The target is a universal stress protein from Paraburkholderia: MLKILIPIFDARGAAQAARHSAFLFAEHCVAEVEILEVLEDVTIERTSAFWSEDELREQSQRHLSRALSETCAILDDAGVPYTSSYICGPFVKSVSRCVESGHADIVVVDASHLGMLRKLGMLMKVWRLRATPVTLLH

The starting design was a 66-residue minibinder: EFSVIVYVFNPGGKSLKTLKLIYKAFKKSKKYFKKHGDKDTVFFLDLMLKYIKEQIKKKEEEEKKQ

Co-folded model of the target and the binder:
């Protein structure tokens, strides 16, 4: 049975990814889920004079806490075994590290809230990684 | 209209058994999104199913040569 990774990278969470993962769990395809908070620290250079890396991480985690709670609630309601963890770094690098390490079998990204340019940017970055197919349709 | 779900995986490091499990899962995902009327995700899953089938065939051929 498979392990799914669901990244959370903004305040809107990953509700659709969680619902789909719960379906696959009920179909006996998935055994467990990991929710990964991806903490992109894109402003660390501008704020380094006033904020430590730990303080920036804590602020980002507070921002995502509601998104995490809502995503977890969907898995809880479906009875899906899950864990949560975090990683600091750019989204594409962080996801590719998890895929390359074999930590998860499939990464399911909730793209329901992404604008067109961000979807295209994500697709281009993921496309460069080991020819893994990713489609953002429009 | 945009696809709601994006799938990312690396077939190169996975066993033949795991690739077959992913194939089965994606077939069930296709039924799920078809029932919900998400034509874009169904189209993506069709492409993914073809890709995984090619990877399974490739890995089976590699195992025969060894």
């Amino acid at each position: 049975m498979l392990k799914i990774l669901i990244p959370i990278f903004d305040a809107r969470g990953a509700a659709q990814a969680a619902r789909h993962s719960a379906f696959l769990f009920a179909e006996h395809c998935v055994a467990e889920v990991e929710i990964l908070e991806v903490l992109e620290d894109v402003t660390i250079e501008r704020t380094s004079a006033f904020w430590s890396e730990d303080e920036l991480r804590e602020q980002s985690q507070r921002h995502l806490s509601r998104a995490l709670s809502e995503t977890c609630a969907i898995l809880d309601d479906a009875g899906v075994p899950y864990t949560s963890s975090y990683i600091c770094g750019p989204f594409v690098k962080s996801v590719s590290r998890c895929v390359e390490s074999g930590h998860a079998d499939i990464v399911v990204v909730d793209a329901s809230h992404l604008g067109m340019l961000r979807k295209l940017g994500m697709l281009m970055k993921v496309w460069r990684l080991r020819a893994t197919p990713v489609t953002l349709l429009h | 209209e945009f696809s709601v779900i994006v799938y990312v995986f690396n077939p190169g490091g996975k066993s033949l058994k795991t690739l077959k499990l992913i194939y089965k899962a994606f077939k069930k995902s296709k039924k799920y999104f078809k029932k919900h009327g998400d034509k874009d995700t169904v189209f993506f899953l069709d492409l993914m199913l073809k890709y995984i089938k090619e990877q399974i065939k490739k890995k089976e051929e590699e195992e025969k040569k060894q």

The site centered on a target strand, I106 to D110, with which the binder's strand paired. The binder's first helix lay against target L2, H20, F23, E27 and C29, and its second reached target P133 and T135. All structures and binding effects described here were computed, not measured.

Each mutant was made from the baseline, the best design up to that point.

## Mutant 1: V8M/T41I/M48I

Binder V8 formed a backbone hydrogen bond with target V107. In the binder's second helix, M48 rested on target P133 and T41 had no lasting contact. The mutant's predicted affinity was maintained, and the baseline stood. M8 only grazed the target and neither isoleucine engaged it, although binder K14 gained a salt bridge to target D105, perhaps offsetting the losses.

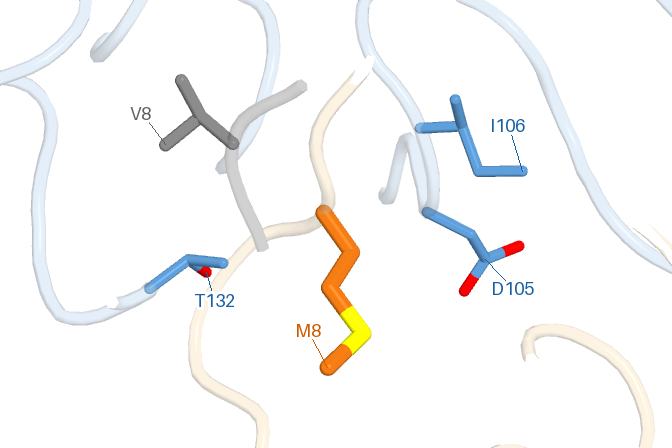
V8M near target D105, I106 and T132, with the old binder overlaid on the new pose (old side chain gray, new orange, target residues blue). The close-ups each come from a single predicted structure, whose polar contacts are dashed; the text counts only contacts that most of the models share.

## Mutant 2: I5K/I22H/Y32F

Binder I5 touched target Q16 from the strand, while I22 and Y32, in the first helix, met target L2/I106 and F23, respectively. Relative to the baseline, the mutant was predicted to bind far worse. K5 made scant contact, H22 traded target I106 for D105, and F32 added target H20. Making two hydrophobic positions polar may have been the cost.

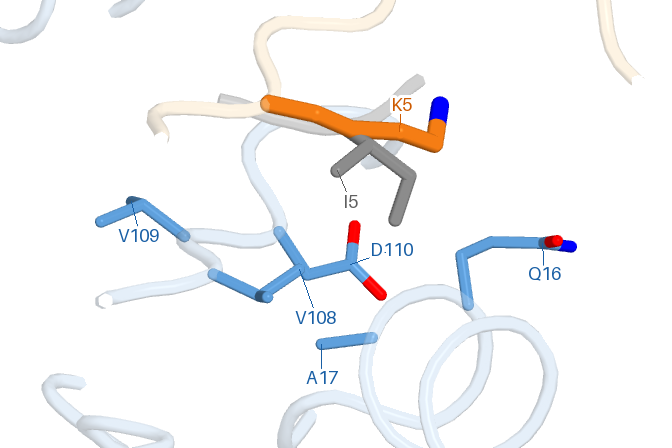
I5K beside target Q16 and V109.

## Mutant 3: V6I

Binder V6 paired with the backbone of target V109 and lay against target V134 and L136. After V6I, the binder was expected to bind tighter, and it became the baseline.

I6 now rested on target V108, and the strand pairing slid by one residue: binder S3, I5 and Y7 bonded to target A111, V109 and V107. Y7 left target H20 for V126 and L129. One added methylene apparently favored a better-fitting register.

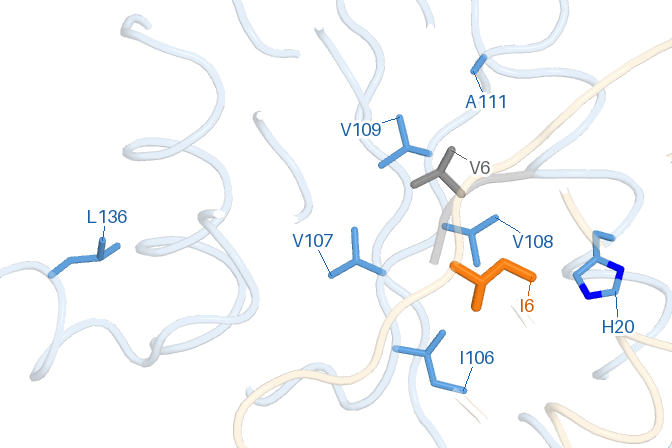
V6I among target V108, V109 and L136.

## Mutant 4: S3G

Binder S3, just before the strand, made backbone hydrogen bonds with target A111 and S112. S3G was dropped, its computed binding being far weaker. Those bonds passed to binder V4, and binder I5 lost its pairing with target V109. On this baseline, glycine's flexibility may have let the strand slip back.

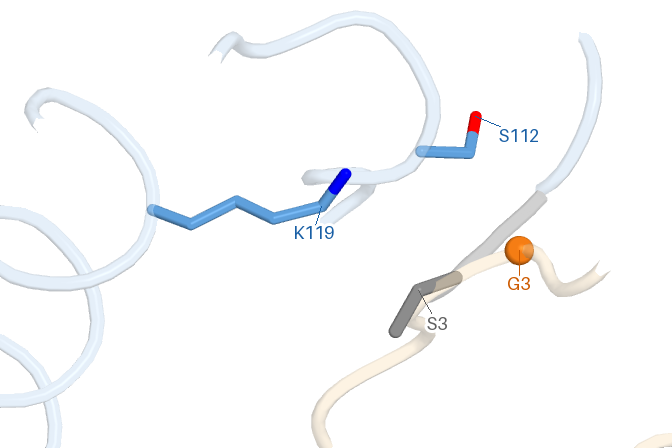
S3G near target S112 and K119.

## Mutant 5: F2S/S3M/F33Y

Binder F2 brushed target S112, S3 paired with target A111 and S112, and F33, in the first helix, leaned on target H20. Predicted affinity fell sharply. S2 and M3 hydrogen-bonded to target K119, and Y33 to target H20, but binder I5 again parted from target V109. The new bonds probably could not repay the disturbed register.

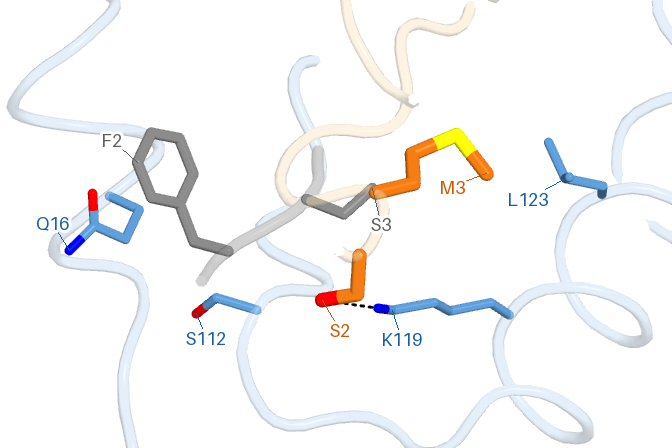
S3M and F2S near target S112, K119 and L123.

## Mutant 6: V4P/L21F/F33W

Binder V4 touched target Q16 and V108 from the strand, while helical L21 and F33 met target L2 and H20. The mutant was modelled as binding worse than the baseline. F21 added target M1 and C29 and W33 kept target H20, but P4 took over binder S3's backbone bonds. Proline, lacking an amide hydrogen, may have suited the baseline pairing poorly.

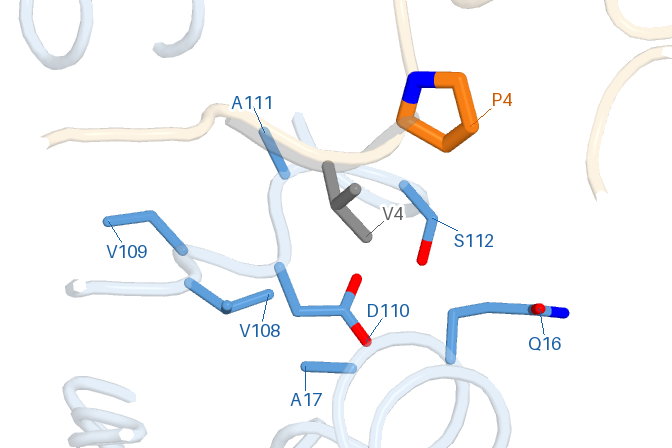
V4P beside target Q16, A111 and S112.

## Mutant 7: Y7R/F9Y/N10F

Binder Y7 lay on target V107, V126 and L129. In the following loop, F9 covered target V99 and E100, and N10 skimmed target T132. After these replacements, the binder was expected to bind as before, so none was retained. R7 hydrogen-bonded to target V126, L129 and T132, Y9 bonded to target E100, and F10 met target R130. The cost of shedding water may have cancelled the polar gains.

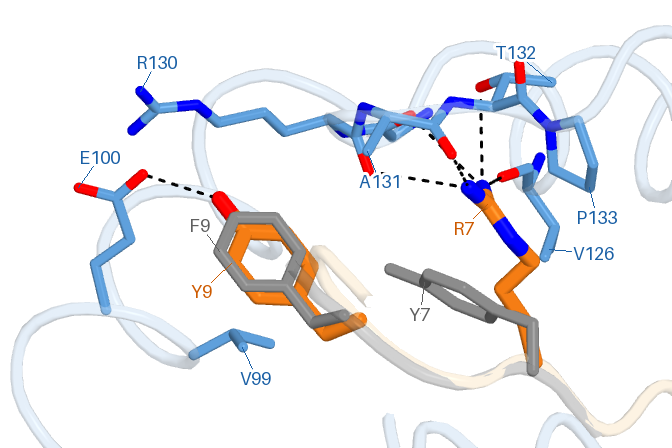
Y7R and F9Y among target E100, V126, L129 and T132.

## Mutant 8: F2L/S29N

Binder F2 lightly touched target S112, and S29, in the first helix, hydrogen-bonded to target H20. The mutant was discarded for weaker predicted binding. In a shifted pose, L2 reached target L137, N29 lost target H20, and binder S3 lost its backbone bonds. Either replacement could have caused the movement.

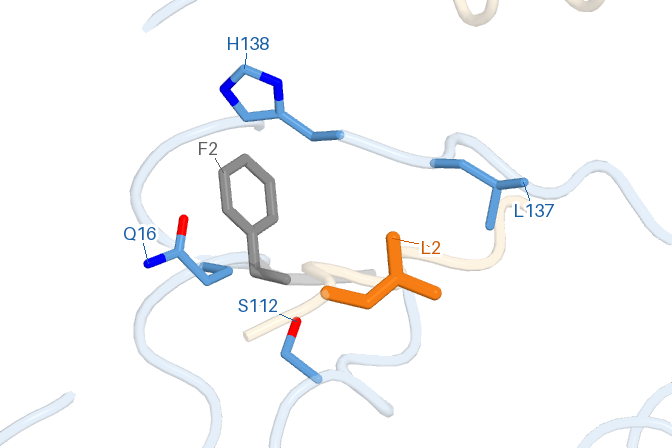
F2L near target S112, L137 and H138.

## Mutant 9: Y7I/L21K

Binder Y7 paired with target V107 and contacted target V126 and L129, while L21 touched target L2. Computed affinity increased, and both replacements entered the baseline. I7 and K21 kept those partners, and binder F44 gained target W127. Isoleucine's preference for strands may have helped, but the contacts explained little and neither replacement was tested alone.

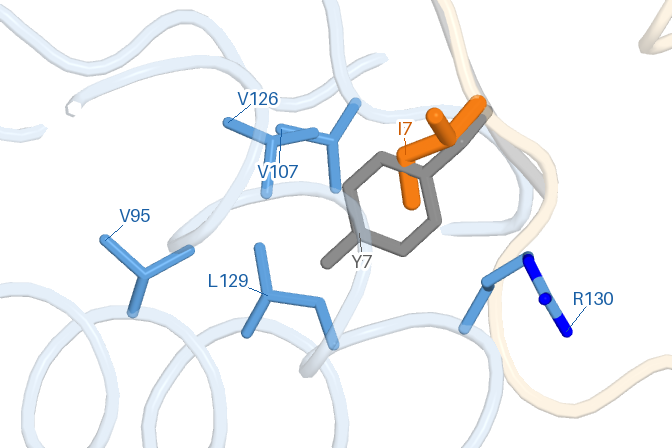
Y7I among target V107, V126 and L129.

## Mutant 10: I5V

Binder I5 paired with target V109, its side chain nestled among target A111, M122, L123 and V126. I5V was predicted to bind about as well as the baseline, which stayed in place. V5 held the pairing and target L123 and V126, suggesting that a smaller branched side chain sufficed.

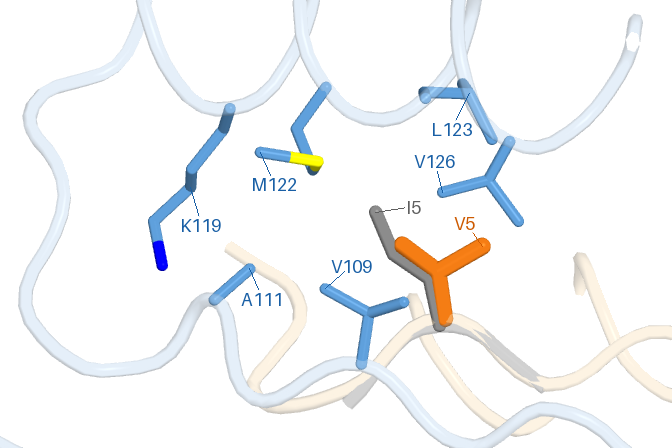
I5V among target M122, L123 and V126.

## Mutant 11: I7K/A25R/Y51I

Binder I7 sat against target V107, V126 and L129, A25 against target C29, and Y51, in the second helix, hydrogen-bonded to target R130. After the replacements, the binder was expected to bind much more loosely. No reliable pose emerged, so new contacts could not be assigned. Long, charged side chains at two nonpolar positions were a plausible cause.

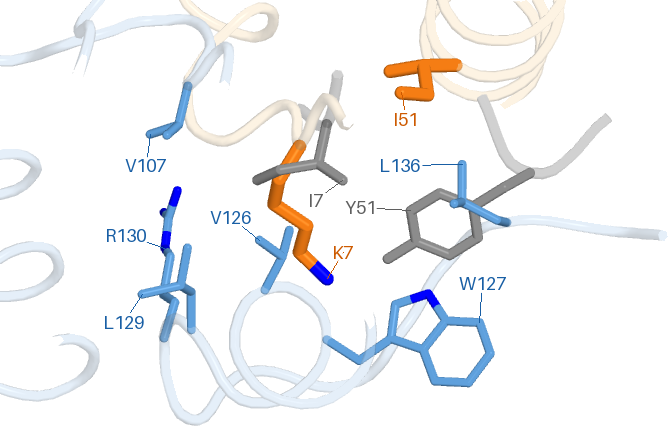
I7K and Y51I with target V107, V126 and R130.

## Mutant 12: K28H

Binder K28, in the first helix, formed a salt bridge with target E27 and touched target F23 and C29. K28H brought neither gain nor loss in predicted binding and was set aside. H28 kept target C29 and hydrogen-bonded to target E27, apparently an adequate substitute for the salt bridge.

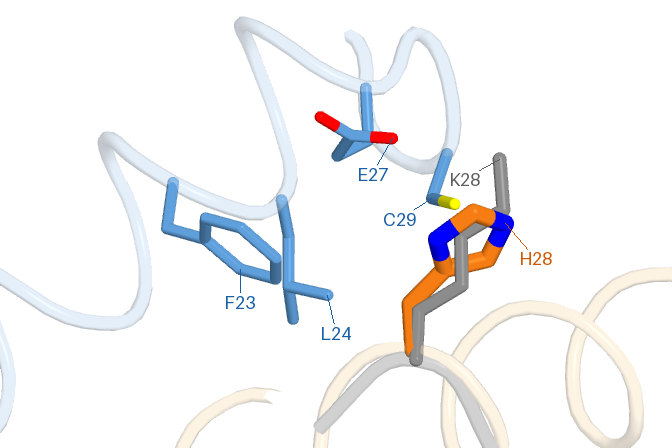
K28H beside target F23, E27 and C29.

## Mutant 13: F2Y/I22R/A25N

Binder F2 now rested on target K119, while I22 and A25, in the first helix, met target L2 and C29. Modelled affinity decreased greatly. The binder could not be placed with confidence; polar side chains at positions 22 and 25 may have spoiled the helix's hydrophobic face.

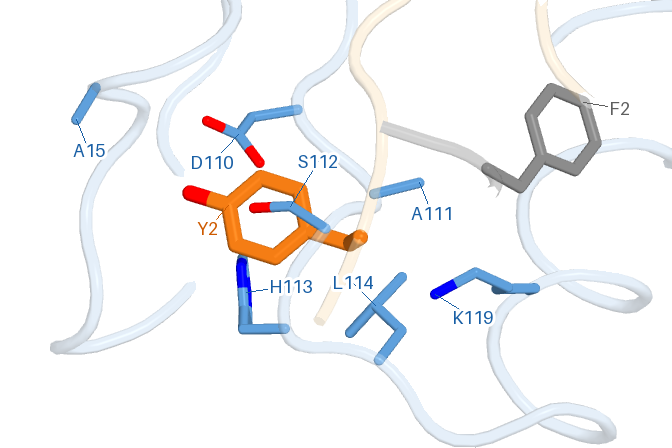
F2Y, overlaid on the earlier design's pose, near target S112 and K119.

## Mutant 14: F2H/S3G/K65N

Binder F2 contacted target K119, S3 paired with target A111 and S112, and K65, near the C-terminus, had no stable partner. Relative to the baseline, the mutant was predicted to bind better, and it was carried forward.

G3 preserved the pairing, while target K119 gained a backbone-mediated hydrogen bond with binder H2 and a salt bridge with binder D40. S3G alone had been very damaging in mutant 4, so its effect apparently depended on context, possibly H2 or the intervening Y7I/L21K. No single replacement could be credited.

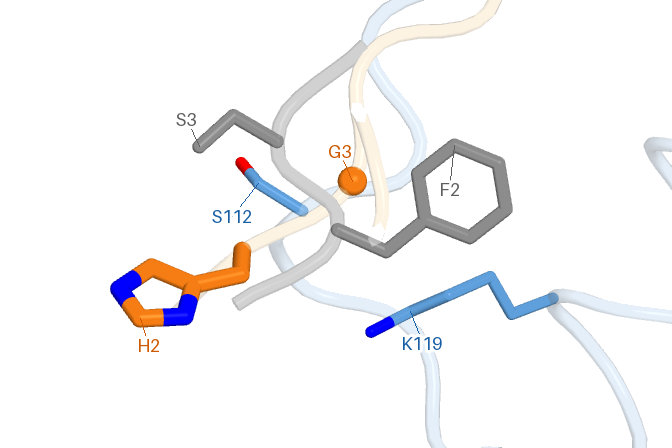
S3G and F2H near target S112 and K119.

## Mutant 15: I5M/S29H

Binder I5 fitted among target A111, M122, L123 and V126, and S29 hydrogen-bonded to target H20. After I5M/S29H, much looser binding was predicted. Yet both residues kept their partners, M5 adding target K119 and H29 adding target F23 and L24. The contacts did not explain the loss, though the longer side chains may have crowded the interface.

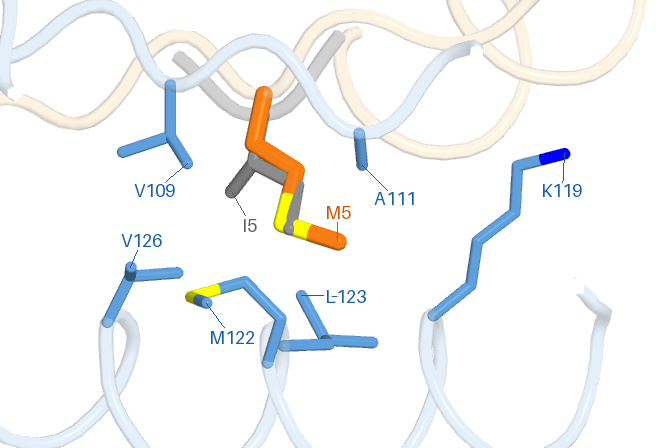
I5M among target K119, M122, L123 and V126.

## Mutant 16: G12S

Binder G12, in the loop after the strand, made no sustained contact with the target. G12S was rejected, with weaker computed binding. S12 also stayed clear, but binder N10 lost its backbone bond to target R130, and binder H2 and D40 lost their bonds to target K119. The loop may have needed a conformation that glycine adopts more easily.

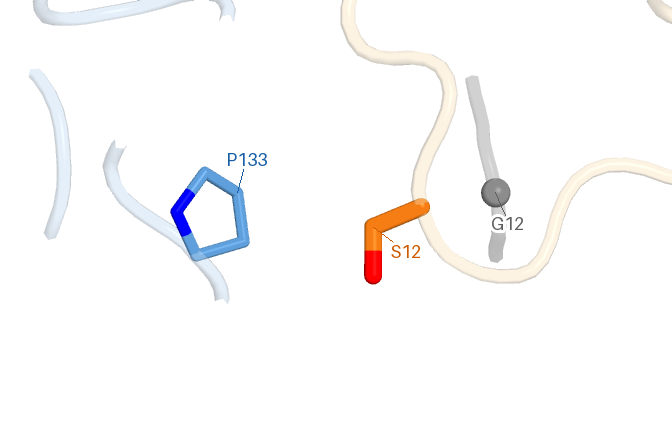
G12S near target P133, with the old binder overlaid on the new pose.

## Mutant 17: F9W/L47M

Binder F9 covered target V99 and E100 and paired with target D105, while L47, in the second helix, touched target W127. Predicted affinity decreased. W9 reached target S96, V107 and L123 in a shifted pose, M47 disengaged, and binder I5 lost target M122 and L123. The larger ring may have displaced the strand's packing, although L47M could also have contributed.

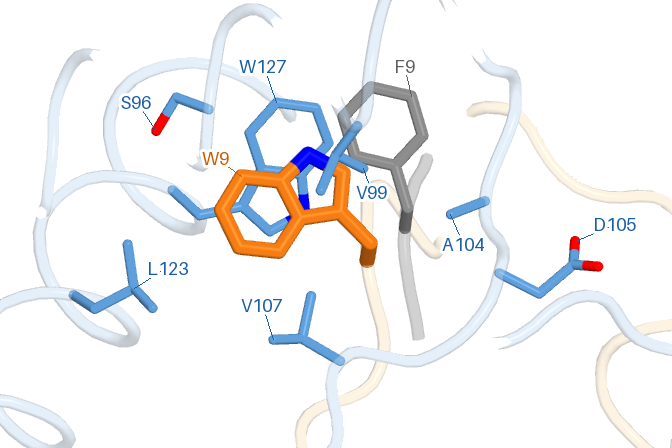
F9W among target S96, V99, V107 and L123.

## The resulting design

Mutant 14 was the best overall, carrying F2H/S3G/V6I/Y7I/L21K/K65N: EHGVIIIVFNPGGKSLKTLKKIYKAFKKSKKYFKKHGDKDTVFFLDLMLKYIKEQIKKKEEEEKNQ

It had a confidently modelled interface and was predicted to bind far better than the starting design.

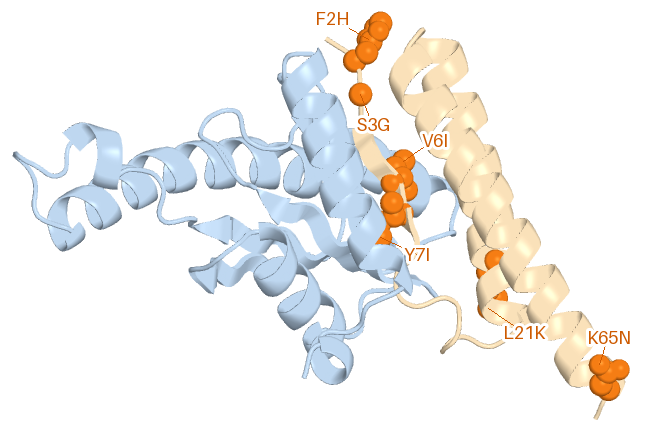
The final complex, with the target pale blue, the binder pale orange and side chains that differ from the start as orange spheres.

The predictions favored, above all, a strand in one register, with binder positions 3, 5, 7 and 9 bonded to the backbone of target A111/S112, V109, V107 and D105. Branched hydrophobic side chains suited it: isoleucine or valine at 5 against target L123 and V126, isoleucine at 6 against target V108, and isoleucine at 7 against target V126 and L129. Of the retained replacements, only V6I was shown to help alone. The following loop did well with phenylalanine at 9 and glycine at 12.

In the binder's first helix, the predictions favored nonpolar I22 and A25 against target L2 and C29, a small serine at 29 beside target H20, and lysine or histidine at 28 for target E27. In the best design, the second helix set L47 and M48 on target W127 and D40 beside target K119.

The changes to avoid, judged mostly from combined replacements, were polar or charged residues at binder positions 5, 22 and 25, proline at 4, tryptophan at 9 and larger side chains at 29. Added contacts did not improve predicted binding when the strand slipped out of its favored register.